The target is Protein THEM6 from Clupeocephala, possibly a single domain of it.

Target sequence: MCHMNNARYLRECDFARFSLYTRNGVFKAVRALRASMVVAATTIRYRRALCIGEGYELRSRIVTWDDKAFYLEQRFVSKKDGLVCAVMYCKQSVIRCSPDQIMQHLCKRKVQCPEFPEDLQHWVNFISASSQALRAESGLEDKNK

Starting binder sequence: EDERRREYREMVREAVLMLQDLLEERGINVRIRARLDDDDPDTVIVTIVFNGRVRRMRMSFEDFMYFILDLMNALAQ

Co-folded model of the target and the binder:
């Protein structure tokens, strides 16, 4: 029995984020502020395989943000049994402006970011630690020259 | 239907604008235009201009969006 492969989950999530940002006005705000966005990191957990042809709903939402990025949750929910088959977090980095500026542009007022869920905070900490280690490796390489 | 078609048009417009911005930032001299086919809302007509050559092609909306997303990810490296 074939199932949706891992690369396809990521493709579907890319499309869904694009659709979300088009509908919620984030892309228009980013353009108005002369900014851009890039996907900096993703993490996906597979809980149950989706069979090929199995109906599902891909639910995407902005969970929160910090000074540099929006954090999104994307869930694959089977229409067959209602189970959450896969869950993704996406770190969407904002360049040349901040998430706060985008939210202020959209809402026409300052908006306070929601509190980070515990698991998302752990993932953010993991990303930070990994980045620090990689920067330290570059410094060590420079010393050896 | 009219709202779905409007959403698809906006998605195509946003995709082209962002891709064009990325191409300009990278110094790549390519101009891209795209629109939904008037008679088939699941088809995108793409026009690419490079070195004075004009290439026109038709793709499904889904294929177009994934093509653009793949390009934007590659250019953002």
């Amino acid at each position: 029995m074939c199932h949706m492969n891992n690369a396809r989950y990521l493709r579907e999530c890319d499309f869904a984020r694009f659709s979300l940002y088009t509908r919620n006005g984030v892309f228009k705000a980013v353009r108005a502020l002369r900014a851009s966005m890039v996907v900096a990191a993703t993490t996906i957990r597979y809980r149950r395989a989706l069979c090929i042809g199995e109906g599902y709903e891909l639910r995407s939402r902005i969970v929160t943000w910090d000074d540099k990025a929006f954090y999104l949750e994307q869930r694959f929910v089977s229409k067959k049994d209602g189970l959450v088959c896969a869950v993704m977090y996406c770190k969407q980095s904002v360049i040349r402006c901040s998430p706060d500026q985008i939210m202020q542009h959209l809402c026409k007022r300052k908006v306070q970011c929601p509190e980070f869920p515990e698991d998302l905070q752990h993932w953010v900490n993991f990303i930070s630690a990994s980045s620090q280690a990689l920067r330290a490796e570059s410094g060590l390489e420079d010393k050896n020259k | 239907e009219d709202e779905r078609r409007r959403e698809y048009r906006e998605m195509v417009r946003e995709a082209v604008l962002m891709l064009q911005d990325l191409l300009e930032e990278r110094g790549i001299n390519v101009r891209i235009r795209a629109r939904l086919d008037d008679d088939d809302p699941d088809t995108v007509i793409v026009t690419i201009v490079f070195n004075g050559r004009v290439r026109r092609m038709r793709m499904s909306f889904e294929d177009f969006m994934y093509f653009i997303l793949d390009l934007m990810n590659a250019l953002a490296q």

All structures and outcomes here are computed predictions, and none has been checked by experiment.

## Step 1: Leu17Phe

The binder's Leu17, in helix 1, rests against target Arg31. Carrying Leu17Phe, the binder is predicted to attach about as firmly as before. The ring meets the same arginine, so the extra bulk seems to add little. Leu17 stays.

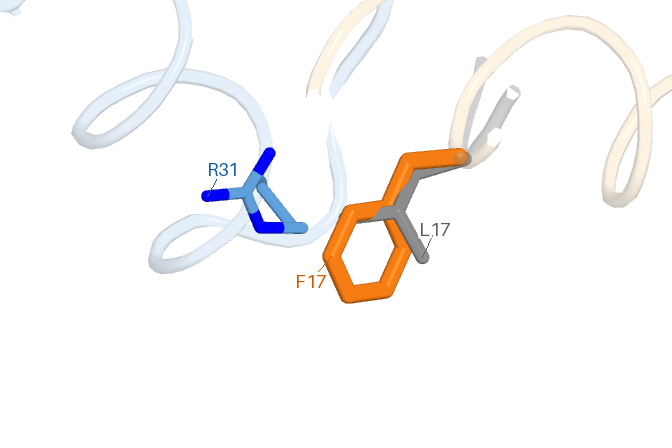
Leu17Phe beside target Arg31, with the old side chain gray, the new one orange and target residues blue. Here and below, any dashes link polar atoms that lie close in one sampled model; the description keeps to bonds found in a majority of the models.

## Step 2: Met11Asn + Leu69His

Binder Met11, in helix 1, touches target Phe15, Phe18, Ser19 and Thr22, while Leu69, in helix 2, touches target Asp14 and Phe18. The variant is likely to bind far less avidly than the best design so far. No reliable complex emerges, and both edits are dropped. Polar groups probably suit this aromatic patch poorly, though neither edit can be blamed individually.

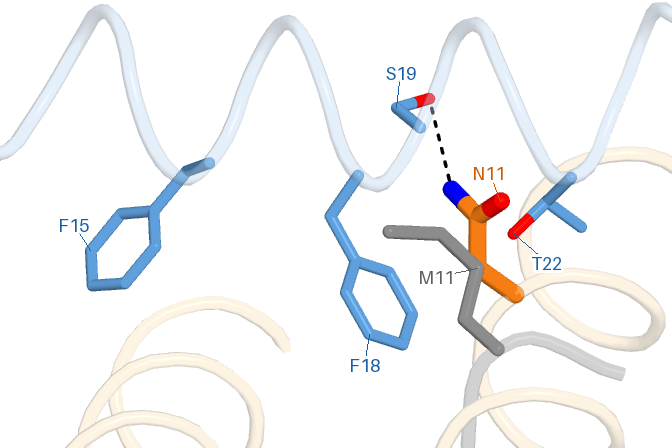
Met11Asn with target Phe15, Phe18, Ser19 and Thr22.

## Step 3: Tyr66Lys

Binder Tyr66, in helix 2, lies against target Arg11 and Phe15 and hydrogen-bonds to Glu12. The variant's predicted binding is judged about equivalent. Lysine gives up those contacts and brings a positive charge near target Arg11, while binder Met11 and Phe61 lose target Phe15. The contacts do not explain why this costs so little. Tyr66 stays.

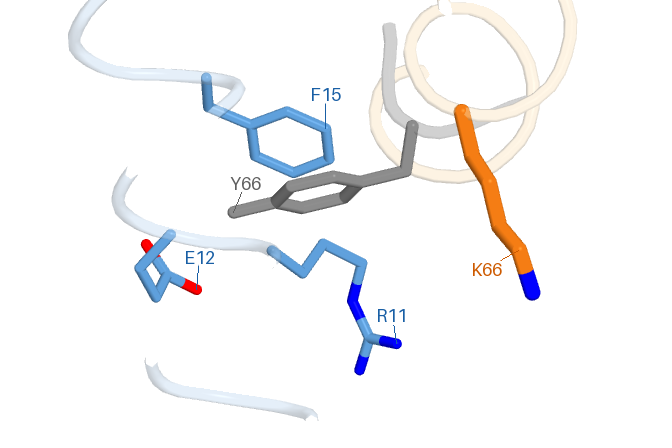
Tyr66Lys with target Arg11, Glu12 and Phe15.

## Step 4: Tyr66Phe

This edit removes the hydroxyl from the same tyrosine, the binder's link to target Glu12. If it is made, binding is likely to be better. The ring still meets target Arg11 and Phe15, and binder Glu14 gains a salt bridge to target Lys28. The lost hydrogen bond appears dispensable, although the source of the gain is uncertain. Tyr66Phe is carried forward.

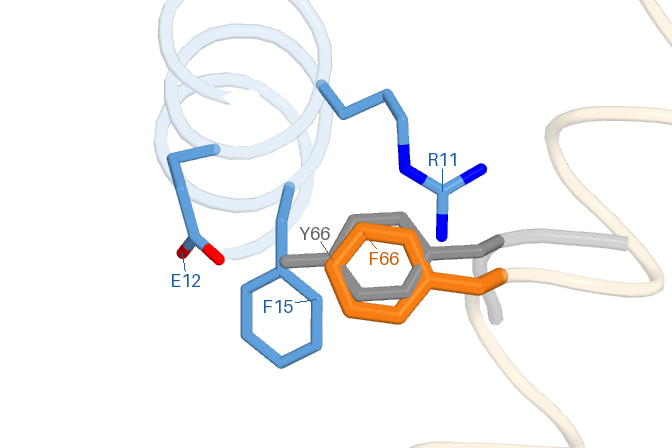
Tyr66Phe with target Arg11, Glu12 and Phe15.

## Step 5: Phe61Ile

Binder Phe61, in helix 2, sits against target Phe15. If you make Phe61Ile, predicted binding goes down. Isoleucine only grazes Phe15, binder Leu69 loses that residue, and binder Met11 and Glu14 lose target Phe18. A shorter, branched side chain probably supports the aromatic cluster less well. Phe61 stays.

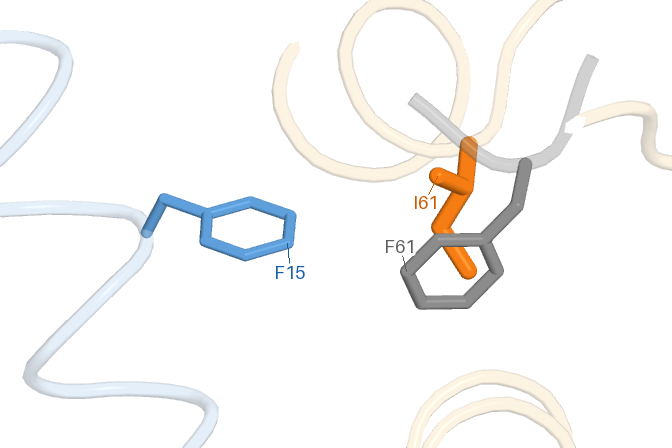
Phe61Ile beside target Phe15.

## Step 6: Glu62Arg

Binder Glu62, in helix 2, sits close to target Glu12, another negative charge. With Glu62Arg, binding rises, per the model. Arginine forms a salt bridge with Glu12. Turning repulsion into attraction plausibly outweighs both its closeness to target Arg8 and the loss of binder Glu14's bridge to target Lys28. Glu62Arg joins Tyr66Phe in the best design so far.

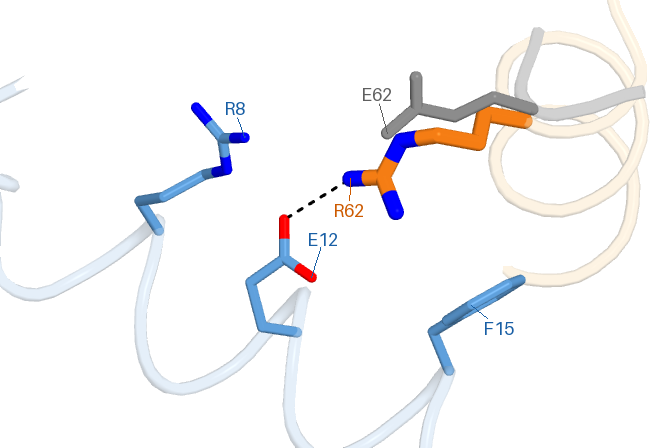
Glu62Arg with target Arg8, Glu12 and Phe15.

## Step 7: Met18Leu

Binder Met18, in helix 1, contacts target Phe18 and Phe27. Carrying Met18Leu, the binder is expected to hold on with similar firmness. Leucine keeps both rings and also reaches target Arg31, suggesting that either hydrophobic side chain serves. Met18 stays.

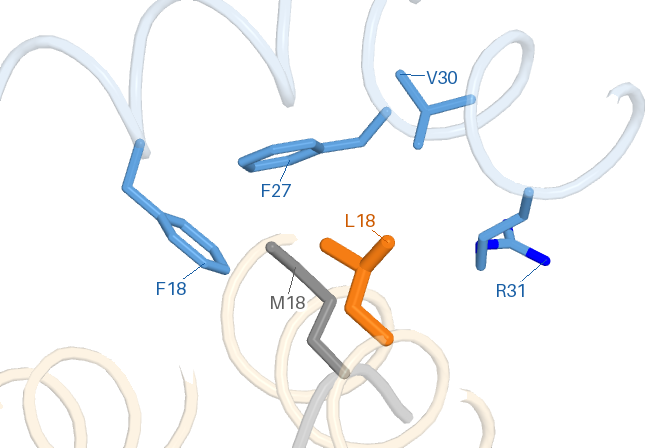
Met18Leu with target Phe18, Phe27, Val30 and Arg31.

## Step 8: Leu17Val

This edit shortens binder Leu17, which leans on target Arg31. The variant is likely to bind about as well as the best design so far. Valine hardly reaches the arginine. With larger and smaller residues both tolerated, this contact probably contributes little. Leu17 stays.

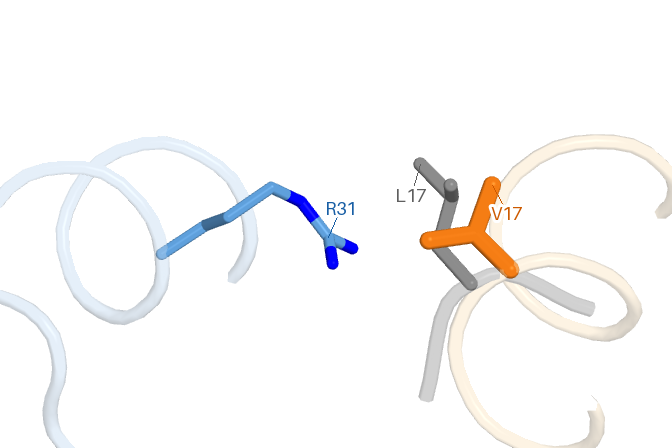
Leu17Val beside target Arg31.

## Step 9: Phe66Ser

Binder Phe66 lies against target Arg11 and Phe15. Against the best design so far, the serine variant's computed binding comes out about level. Serine hydrogen-bonds to Arg11, and binder Arg62 now touches target Phe15, while binder Met11 and Phe61 lose it. The new contacts may compensate, and a ring at 66 seems optional. Phe66 stays.

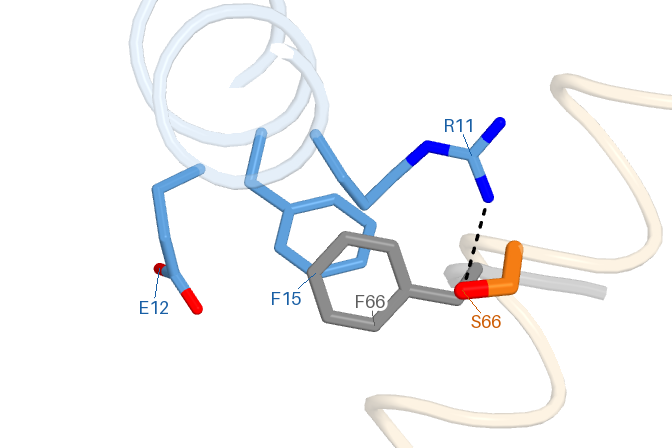
Phe66Ser with target Arg11, Glu12 and Phe15.

## Step 10: Glu14Pro + Arg62Met

Binder Glu14, in helix 1, touches target Phe18 and Phe27 and pairs with Arg31, while binder Arg62 pairs with target Glu12. If both edits are made, binding is likely to be far poorer. The model cannot place the binder with confidence. Proline may disrupt the helix, and methionine cannot form a salt bridge, but their effects are not separated. Both are dropped.

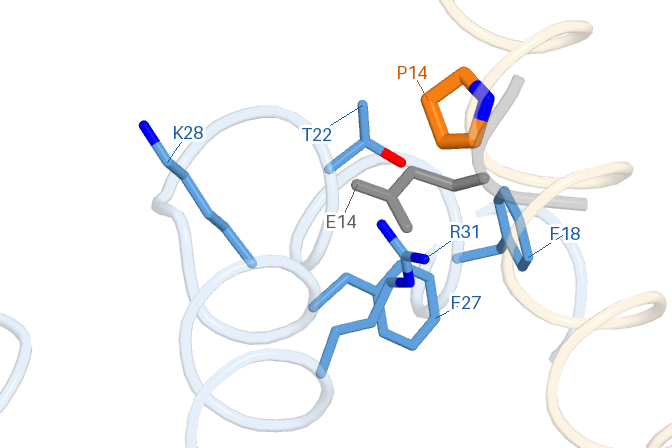
Glu14Pro with target Phe18, Thr22, Phe27, Lys28 and Arg31.

## Step 11: Glu7Ser

Binder Glu7, in helix 1, hydrogen-bonds to target Ser19 and lies against Arg23, forming a salt bridge with it. If you make Glu7Ser, predicted binding stays put. Serine makes no lasting contact, so those polar links seem to be worth little, perhaps because water competes for them. Glu7 stays.

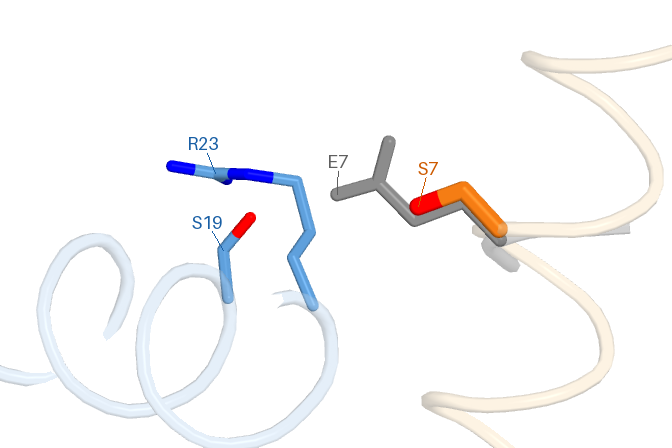
Glu7Ser with target Ser19 and Arg23.

## Step 12: Phe61Met

This edit swaps binder Phe61, the neighbor of target Phe15, for a flexible chain. With Phe61Met, modelled binding drops. Like isoleucine, methionine only brushes Phe15, and again binder Leu69 loses that residue and binder Glu14 loses target Phe18. Hydrophobicity alone seems insufficient here, and the ring's shape probably matters. Phe61 stays.

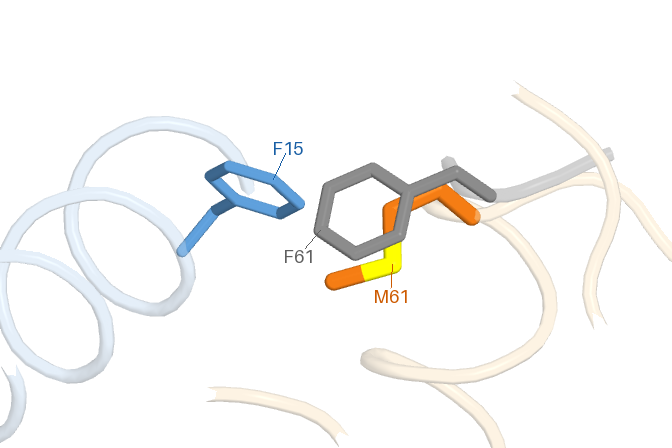
Phe61Met beside target Phe15.

## Step 13: Glu7Phe + Glu14Asp

Binder Glu7 engages target Ser19 and Arg23, and binder Glu14 engages target Phe18, Phe27 and Arg31. Carrying both edits, the binder is predicted to attach more firmly.

Phe7 lies across target Ser19, Thr22 and Arg23. Binder Asp14 keeps both aromatic contacts, hydrogen-bonds to Thr22 and pairs with Lys28 instead of Arg31, while binder Met11 and Met18 lose target Phe18. The ring's broad surface, the shorter acid's new partners, or both could explain the gain. The pair is carried forward.

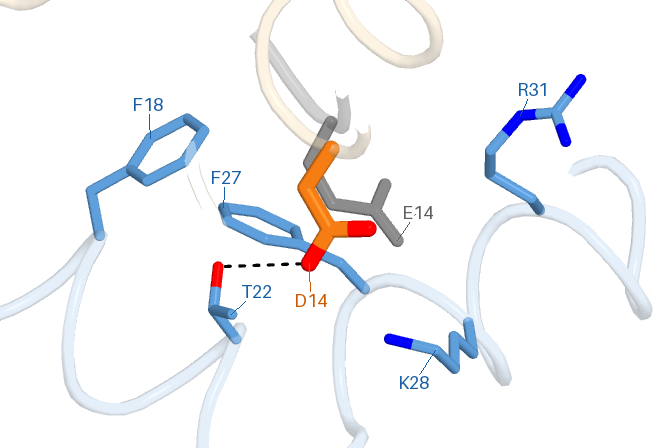
Glu14Asp with target Phe18, Thr22, Phe27, Lys28 and Arg31.

## Step 14: Glu10Arg

Binder Glu10, in helix 1, now forms a salt bridge with target Lys28. The Glu10Arg variant is likely to bind about as avidly as the best design so far. Arginine touches target Thr22 and hydrogen-bonds to its backbone, which may offset the loss of the bridges from binder Glu10 and Asp14 to Lys28. Glu10 stays.

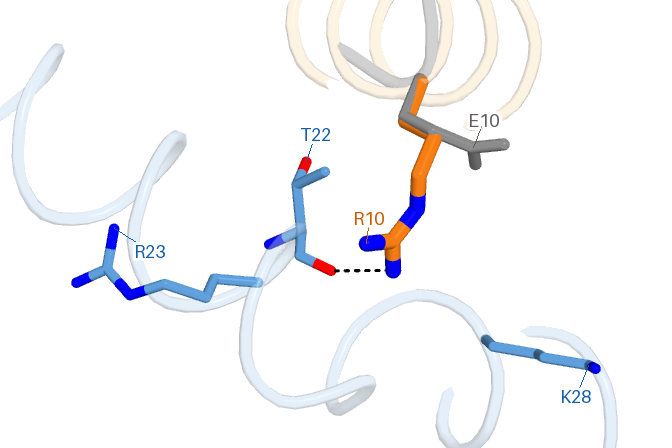
Glu10Arg with target Thr22, Arg23 and Lys28.

## Step 15: Ile45His

Binder Ile45, in strand 2, has no persistent contact with the target. The variant's predicted binding is judged essentially equivalent. Histidine makes no such contact either, as fits a position away from the interface. Ile45 stays.

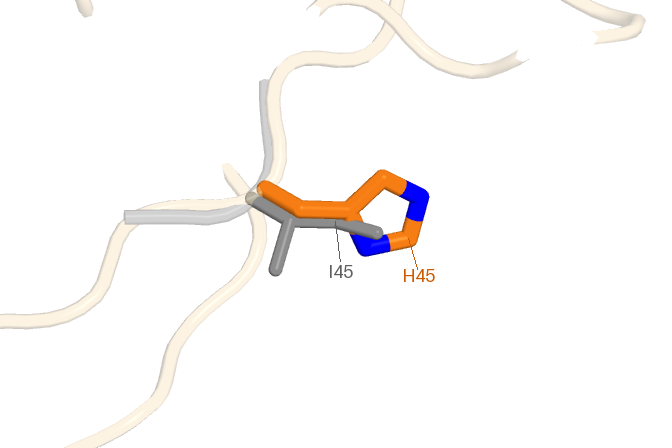
Ile45His, with no target residue close enough to be drawn.

## Step 16: Ala15Tyr

Binder Ala15, in helix 1, sits against target Phe18. If Ala15Tyr is made, binding is likely to be much poorer. No dependable binding arrangement is found. Tyrosine is probably too large for a space that a methyl group fills, and may push the surfaces apart. Ala15 stays.

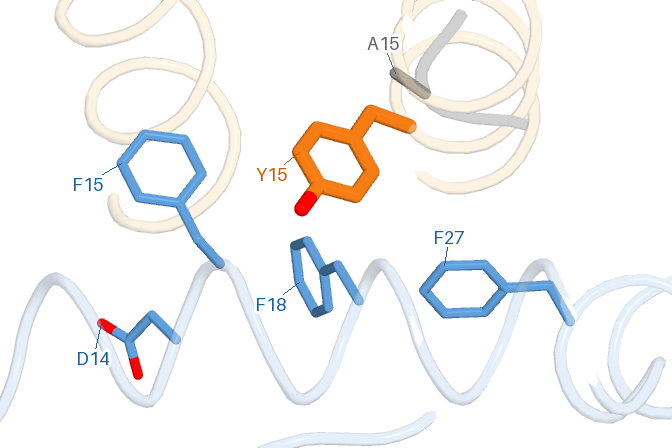
Ala15Tyr with target Asp14, Phe15, Phe18 and Phe27.

## Step 17: Glu25Leu + Ala76Asp

Binder Glu25, in helix 1, forms a salt bridge with target Arg96, and binder Ala76, in a loop, grazes target Val38. If you make both edits, predicted binding hardly moves. Leu25 only skims Arg96, while Asp76 settles against Val38. Either both matter little or their effects cancel. Neither is kept.

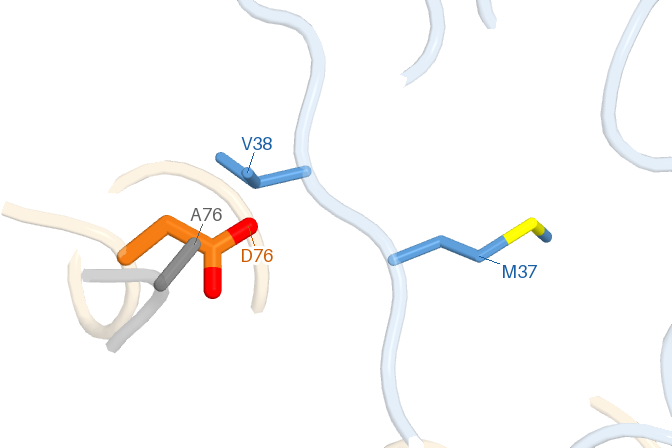
Ala76Asp with target Met37 and Val38.

## The final design and what the target wants

The best design overall comes from step 13. It carries Glu7Phe + Glu14Asp + Glu62Arg + Tyr66Phe, has a confidently modelled interface, and is predicted to bind far better than the starting binder.

Final binder sequence: EDERRRFYREMVRDAVLMLQDLLEERGINVRIRARLDDDDPDTVIVTIVFNGRVRRMRMSFRDFMFFILDLMNALAQ

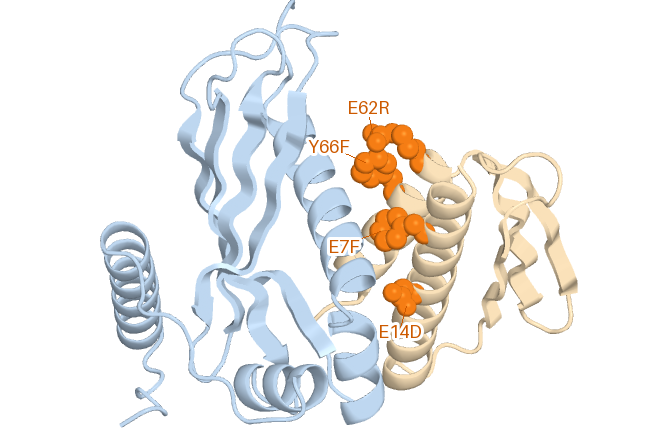
The whole final complex, with the target pale blue, the binder pale orange and side chains that differ from the start as orange spheres.

The predictions favor a hydrophobic center over target Phe15, Phe18 and Phe27, supplied by binder Met11, Ala15, Met18, Phe61, Met65 and Leu69. They favor an aromatic ring at binder position 61 and a small residue at 15, while 18 accepts methionine or leucine. Phenylalanine is preferred to tyrosine at 66, although serine does about as well alongside Arg62.

Around that center, they favor a positive side chain at binder position 62, facing target Glu12. They also favor Phe7 together with Asp14 on the binder, covering the target surface around Thr22, Arg23 and Lys28. Binder positions 10, 17 and 45 tolerate the replacements tried, as do 25 and 76 when changed together.

The predictions argue against bulk at binder position 15, aliphatic replacements at 61 and an acid at 62. They also disfavor polar residues at 11 and 69 together, and proline at 14 combined with loss of the charge at 62.